Designing a minibinder against a bacterial HTH HARE-type domain-containing protein

The target is a bacterial HTH HARE-type domain-containing protein, or possibly one domain of it: MLTLHEAIAVVLREGAKTSRELADEINRRNLYRRKDGRPLPANQVSARIRAYGALFERKGKMIFLSQAL

The starting minibinder is: QITTILRTTATAAQTAIAILVRIYRRLGRRAATILRRILRRILRTIVRTATRAIRRVFPEYASEYIDEVYQMADDAETELDRRQRELEQQ

Every structure and outcome described here rests on computational prediction, not on measurement.

Round 1. The binder substitutions Glu68→Thr and Asp74→Glu, both in helix 3, leave the ranking about where it was. Threonine still hydrogen-bonds to target Gln44 and rests against Ala47, but this short, neutral side chain gives up glutamate's salt bridge to target Arg48. Glu74 touches target Lys35 without the salt bridge that aspartate makes. New backbone hydrogen bonds linking binder Thr68 and Glu64 with target Gln44 may offset these losses. The starting design remains the parent sequence, on which the next substitutions are made.

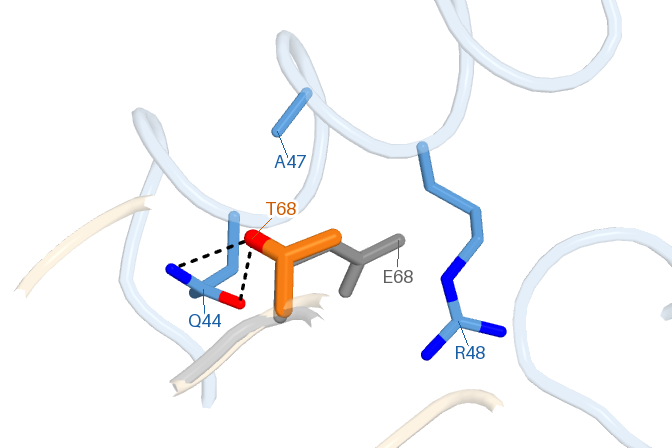
Binder Glu68→Thr beside target Gln44, Ala47 and Arg48, with the old side chain gray, the new one orange and the target's residues blue. Here and below, any dashes link polar atoms that lie close in one sampled model; some don't hold up in repeat predictions, and the text doesn't count them.

Round 2. With Asp67→Thr and Met72→Trp in helix 3, the design ranks far lower. In the parent sequence, Asp67 forms a salt bridge with target Arg34, while Met72 lies against target Arg48 and Ala51. The variant cannot be placed reliably on the target, so any explanation is an inference: threonine removes a useful charge, and a rigid indole may not fit where flexible methionine does. Neither substitution is kept.

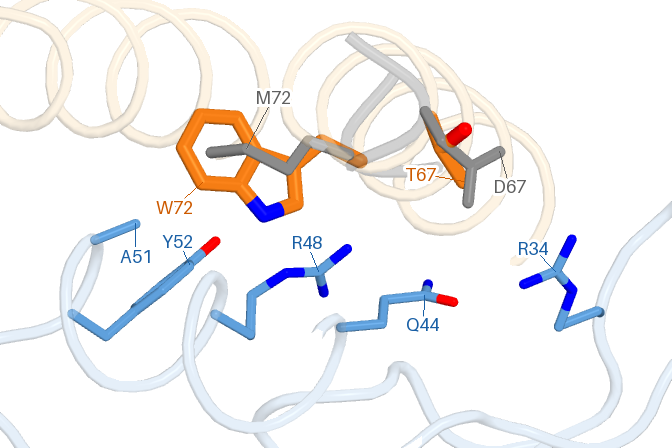
Binder Met72→Trp and Asp67→Thr with target Arg34, Gln44, Arg48, Ala51 and Tyr52.

Round 3. Glu68→Gln and Glu79→His give a poorer predicted binder. Glutamine stays against target Gln44 and Ala47 but loses the hydrogen bond to the former and the salt bridge to target Arg48. Binder Tyr65 also loses its hydrogen bond to target Arg50. Farther along helix 3, His79 settles against target Thr3, which Glu79 only grazes, and binder Arg82 gains a hydrogen bond to the backbone of target Met1. The gains apparently fall short of the losses, and the parent sequence stands.

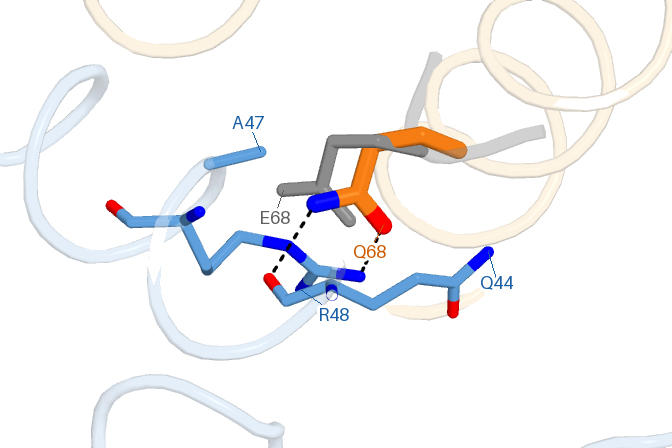
Binder Glu68→Gln next to target Gln44, Ala47 and Arg48.

Round 4. The variant carrying Gln71→Val and Arg82→Asn is expected to be a much weaker binder and is discarded. In the parent sequence's helix 3, Gln71 hydrogen-bonds to target Tyr32 and touches Gln44, while binder Arg82 pairs with target Glu6. Valine has no polar side-chain group and asparagine has no positive charge. Either loss could matter, but no trustworthy bound structure emerges to show what happens.

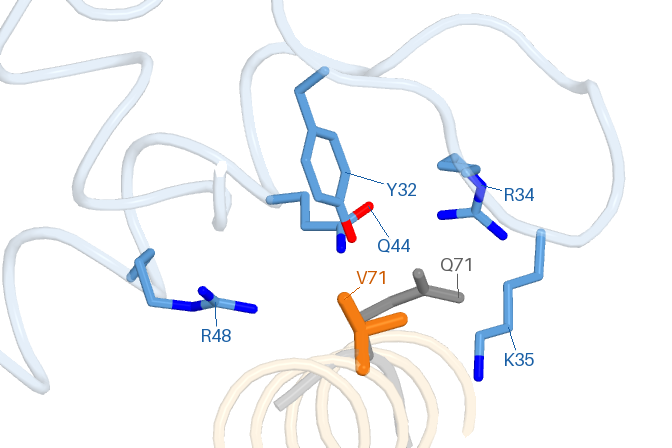
Binder Gln71→Val among target Tyr32, Arg34, Lys35, Gln44 and Arg48.

Round 5. Arg7→Tyr and Asp67→Glu rank far below the parent sequence, which is retained. Before the change, Arg7 in helix 1 leans on target Ala51, and binder Asp67 pairs with target Arg34. Afterward, the binder's position is uncertain. A broad ring may sit poorly in place of arginine's slender chain, or glutamate's extra carbon may misplace the negative charge.

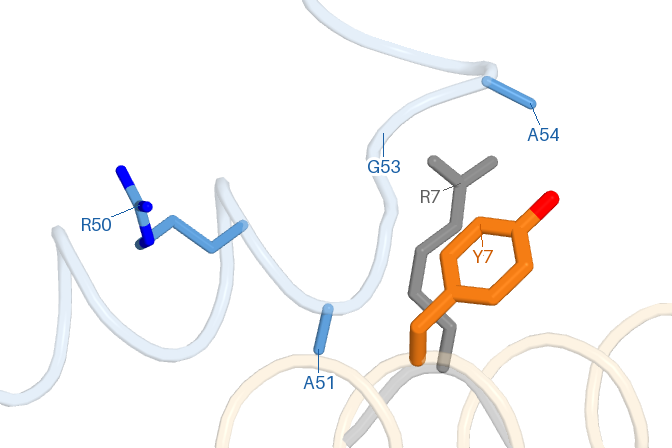
Binder Arg7→Tyr near target Arg50, Ala51, Gly53 and Ala54.

Round 6. Glu64→Leu together with Gln71→Asn ranks higher and becomes the new parent sequence. In helix 3, Leu64 replaces a hydrogen bond to target Asn43 with close packing against the same residue. The shorter Asn71 gives up the hydrogen bond to target Tyr32 and only brushes the nearby surface. Binder Glu79 now meets target Thr3, though it also approaches the like-charged target Glu6. Leucine's nonpolar surface and preference for helices may help, but the contacts do not clearly explain the gain, and neither substitution is tested alone.

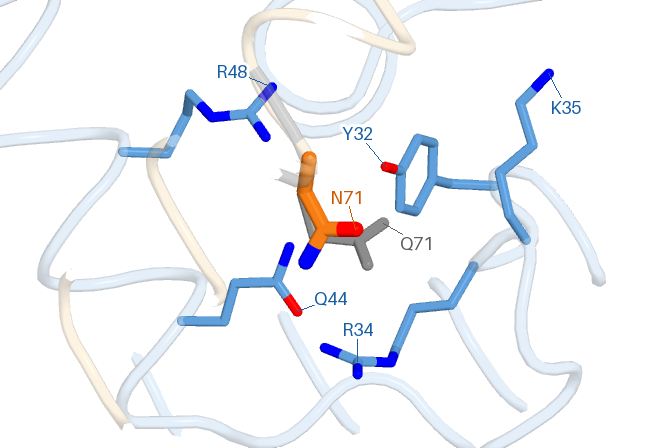
Binder Gln71→Asn with target Tyr32, Arg34, Lys35, Gln44 and Arg48.

Round 7. Gln14→Glu and Glu79→Gln make a much poorer predicted binder. In the parent sequence, Gln14 in helix 1 rests on target Tyr52, and Glu79 in helix 3 on target Thr3. Neither replacement keeps a stable contact. Binder Leu6 also leaves target Ala47 and Ala51, and binder Met72 leaves that same Ala51. Such scattered losses suggest that the whole binder shifts, although both substitutions nearly preserve side-chain shape. The pair is not adopted.

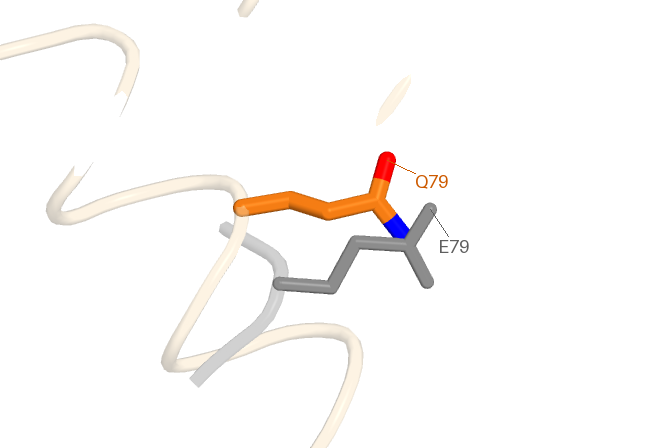
Binder Glu79→Gln, with the old binder laid onto the new pose and no target residue close enough to draw.

Round 8. Combining Arg7→Leu with Asn71→Thr lowers the ranking sharply, so the parent sequence is unchanged. There, Arg7 covers target Ala51 and hydrogen-bonds to the backbone of target Arg50. Leucine's side chain cannot make that bond and scarcely reaches the alanine, which binder Met72 also stops touching. Thr71 gains contact with target Tyr32 and a hydrogen bond to target Gln44, so position 7 seems the likelier source of the decline.

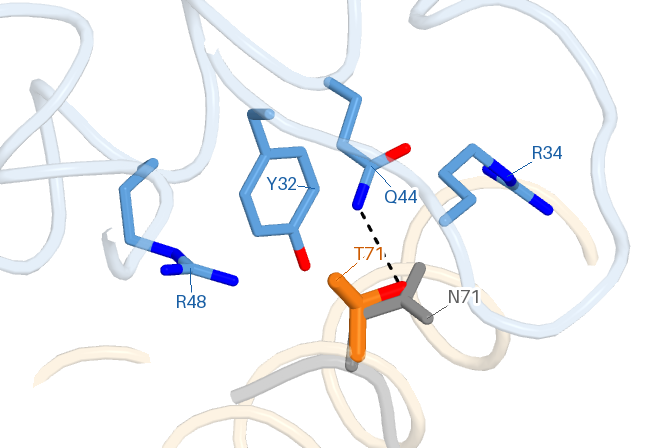
Binder Asn71→Thr alongside target Tyr32, Arg34, Gln44 and Arg48.

Round 9. With Arg7→Ala and Arg82→His, binding is expected to be much weaker. Alanine loses the hydrogen bond to the backbone of target Arg50 and hardly meets target Ala51. Histidine, shorter than arginine and mostly uncharged, drops the salt bridge to target Glu6 and finds no lasting partner. Both sites plausibly depend on arginine's reach, and the parent sequence keeps both arginines.

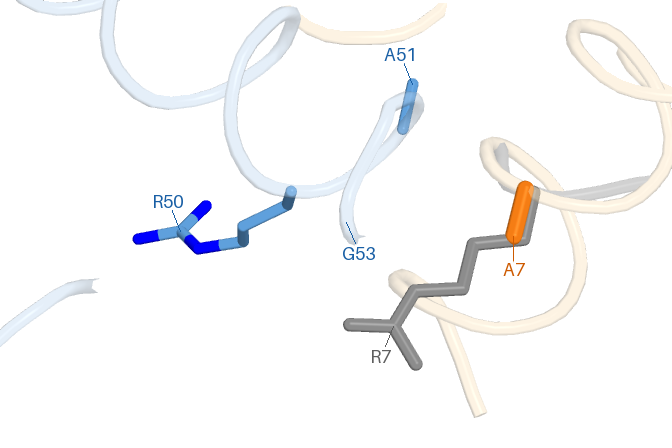
Binder Arg7→Ala beside target Arg50, Ala51 and Gly53.

Round 10. The helix 1 substitutions Leu6→Met and Gln14→Leu rank far lower and are set aside. In the parent sequence, Leu6 sits over target Ala47 and Ala51, and Gln14 lies against target Tyr52. The variant has no dependable docking arrangement. Branched leucine may cover the small alanines better than methionine does, or position 14 may need a polar group beside the tyrosine.

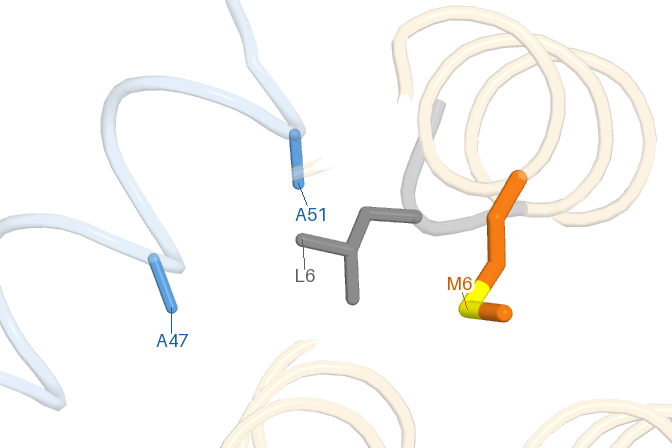
Binder Leu6→Met near target Ala47 and Ala51, with the variant laid onto the earlier design's pose.

Round 11. Tyr70→Arg and Asp74→Tyr, both in helix 3, yield a better predicted binder and are carried forward. By this stage Asp74 touches target Lys35 without a salt bridge, and Tyr74 takes over that contact. An aromatic ring offers more surface to lysine's long hydrocarbon stem, which may explain the gain. Position 70 has no persistent target contact as either residue, although an indirect contribution from arginine cannot be excluded.

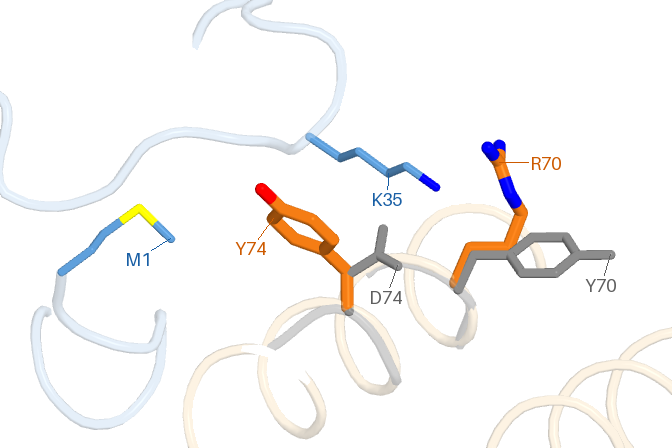
Binder Asp74→Tyr and Tyr70→Arg with target Met1 and Lys35.

Round 12. Ile2→Trp and Thr3→Gln, at the start of helix 1, send the ranking far lower. The binder's Thr3 hydrogen-bonds to target Arg50, whereas glutamine only skims it, as does position 2 before and after. Binder Tyr65 loses its own hydrogen bond to that arginine, and binder Leu6 and Met72 lose contact with target Ala51. The larger side chains may disturb how both helices sit. The parent sequence stays.

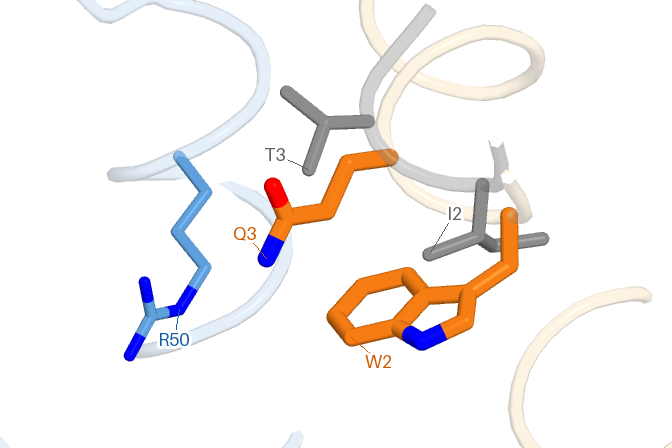
Binder Thr3→Gln and Ile2→Trp beside target Arg50.

Round 13. Gln14→Val with Glu68→Thr is expected to be a far weaker binder and is not kept. The parent sequence sets Gln14 against target Tyr52, while its Glu68 hydrogen-bonds to target Gln44 and pairs with target Arg48. The variant's placement is too uncertain to read new contacts. Since Thr68 is tolerated in round 1, suspicion falls on the short, nonpolar valine, though the parent sequence and accompanying substitution differ between the rounds.

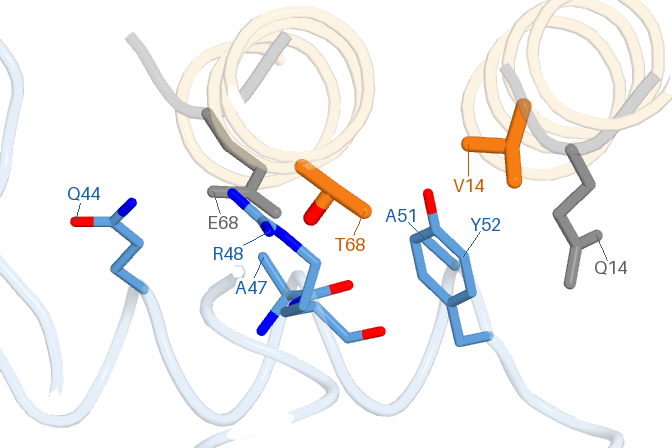
Binder Glu68→Thr and Gln14→Val with target Gln44, Ala47, Arg48, Ala51 and Tyr52, the variant laid onto the earlier design's pose.

Round 14. Gln14→Glu and Glu79→Gln, the pair from round 7, now rank about level with the parent sequence, which stays in place. Glu14 remains against target Tyr52 and adds a hydrogen bond to it. Gln79 keeps contact with target Thr3 while removing a negative charge near target Glu6. The two rounds differ only at binder positions 70 and 74, which shows how strongly a predicted effect can depend on the rest of the sequence.

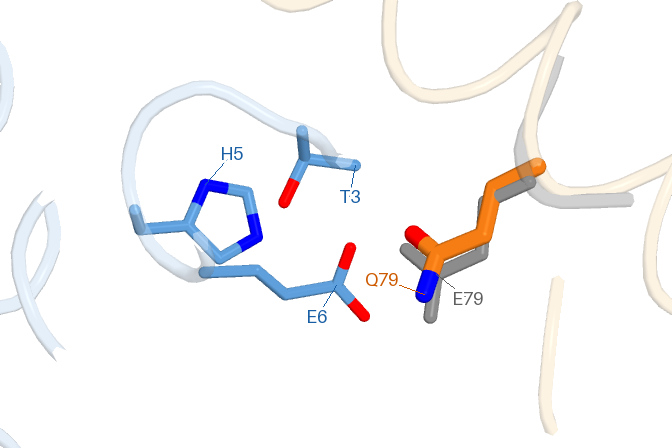
Binder Glu79→Gln near target Thr3, His5 and Glu6.

Round 15. Gln14→Ala and Tyr74→Glu produce a poorer predicted binder, and neither is retained. Alanine no longer reaches target Tyr52. Glu74 touches target Lys35, as tyrosine does, but forms no salt bridge despite its complementary charge. Reduced packing surface at either position could account for the decline.

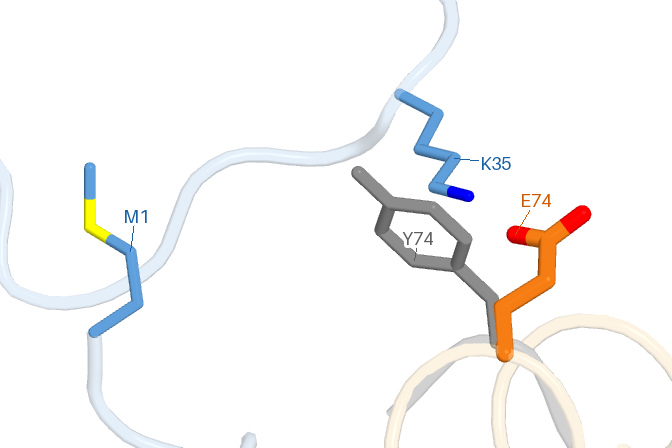
Binder Tyr74→Glu next to target Met1 and Lys35.

Round 16. Gln1→Gly and Gln14→Glu make little difference to the ranking, and the parent sequence carries on. The binder's first residue has no sustained target contact in either form. Glu14 lies against target Tyr52 just as glutamine does. Together with round 14, this suggests that in this background side-chain length at position 14 matters more than charge.

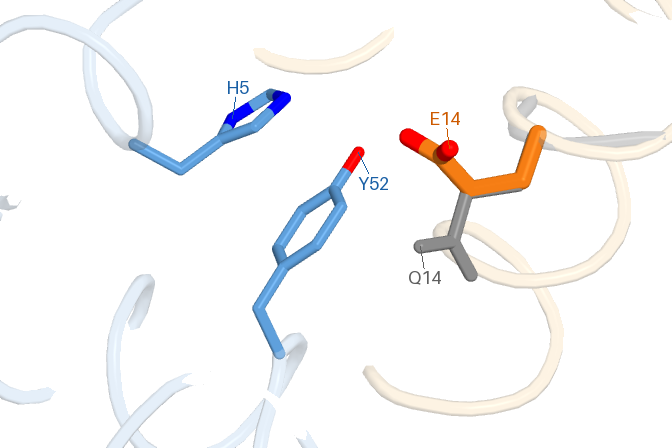
Binder Gln14→Glu with target His5 and Tyr52.

Round 17. After Arg7→Val and Arg82→Val, the design ranks far lower and is dropped. Val7 still contacts target Ala51 but lacks the hydrogen bond to the backbone of target Arg50. Val82 loses the salt bridge to target Glu6, and binder Glu79 comes away from target Thr3. As in round 9, the loss of long, charged side chains is a likely cause, but their separate contributions are unknown.

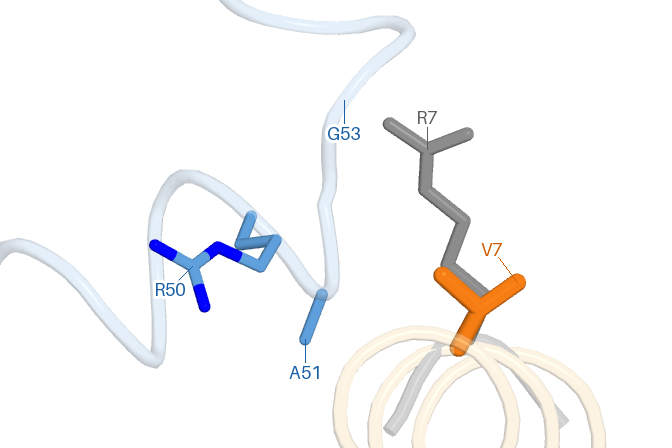
Binder Arg7→Val alongside target Arg50, Ala51 and Gly53.

Round 18. With Ala13→Ile in helix 1 and Phe58→Asp in a loop, the design is expected to be a stronger binder and becomes the parent sequence. Ala13 only grazes target Tyr52, and Ile13, Phe58 and Asp58 all lack stable target contacts. Elsewhere, binder Gln14 gains a hydrogen bond to target Tyr52, binder Thr78 meets target Met1, and binder Glu79 leaves target Thr3. Direct contacts do not explain the gain, which may reflect a small adjustment of the helices.

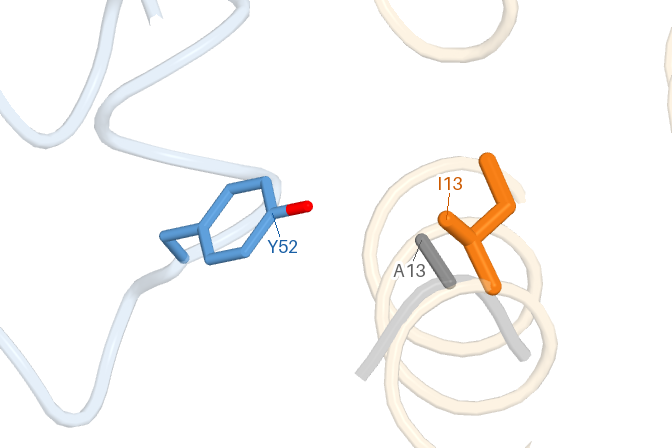
Binder Ala13→Ile near target Tyr52.

Round 19. Leu27→Arg and Tyr74→Glu rank lower, leaving the parent sequence as it is. Position 27 in helix 1 makes no steady contact before or after. Glu74 still touches target Lys35, but binder Asn71 loses its hydrogen bond to that lysine's backbone. A new contact between binder Met72 and target Tyr52 apparently does not compensate. The result agrees with round 15 in suggesting a preference for tyrosine at position 74.

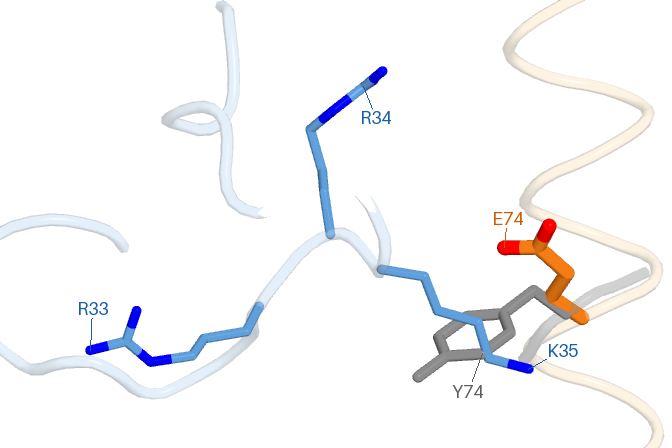
Binder Tyr74→Glu beside target Arg33, Arg34 and Lys35.

The best design overall comes from round 18 and carries Ala13→Ile, Phe58→Asp, Glu64→Leu, Tyr70→Arg, Gln71→Asn and Asp74→Tyr. It ranks far higher than the starting design, and its interface is predicted with confidence.

Its sequence is: QITTILRTTATAIQTAIAILVRIYRRLGRRAATILRRILRRILRTIVRTATRAIRRVDPEYASLYIDEVRNMAYDAETELDRRQRELEQQ

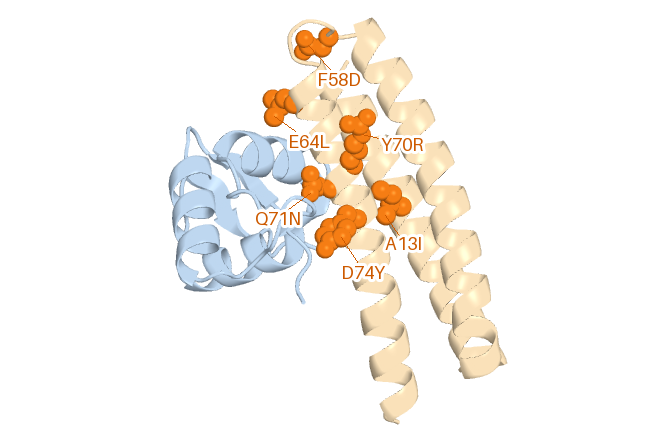
The whole final complex, with the target pale blue, the binder pale orange and the side chains that differ from the start as orange spheres.

For this target, the predictions favor a nonpolar center surrounded by polar partners. Binder Leu6, Ala10, Tyr65 and Met72 cover the helical patch around target Ala47 and Ala51. At its edge, the hydroxyl-bearing binder residues Thr3 and Tyr65 hydrogen-bond to target Arg50. Binder position 7 favors arginine, and position 14 favors a long polar side chain against target Tyr52, either glutamine or, in some backgrounds, glutamate.

Along helix 3, the favored design matches charges: binder Asp67 meets target Arg34, binder Glu68 and Asp75 meet target Arg48, and binder Arg82 meets target Glu6. Asp75 also hydrogen-bonds to target Tyr32 and the backbone of target Leu4, so it looks central, although no round tests it. Charge matching is not always preferred, since designs with Tyr74 against target Lys35 outrank their acidic counterparts. Binder Leu64 against target Asn43 and binder Asn71 at the backbone of target Lys35 are favored as a pair.

The predictions argue against replacing binder Arg7 or Arg82, making position 14 nonpolar, or adding bulk at positions 2, 3 and 72. Changes to Leu6 and Asp67 also appear only in much poorer predicted binders. Because every substitution comes with a partner, these preferences are best supported where they recur across rounds, and each needs checking again when the surrounding sequence changes.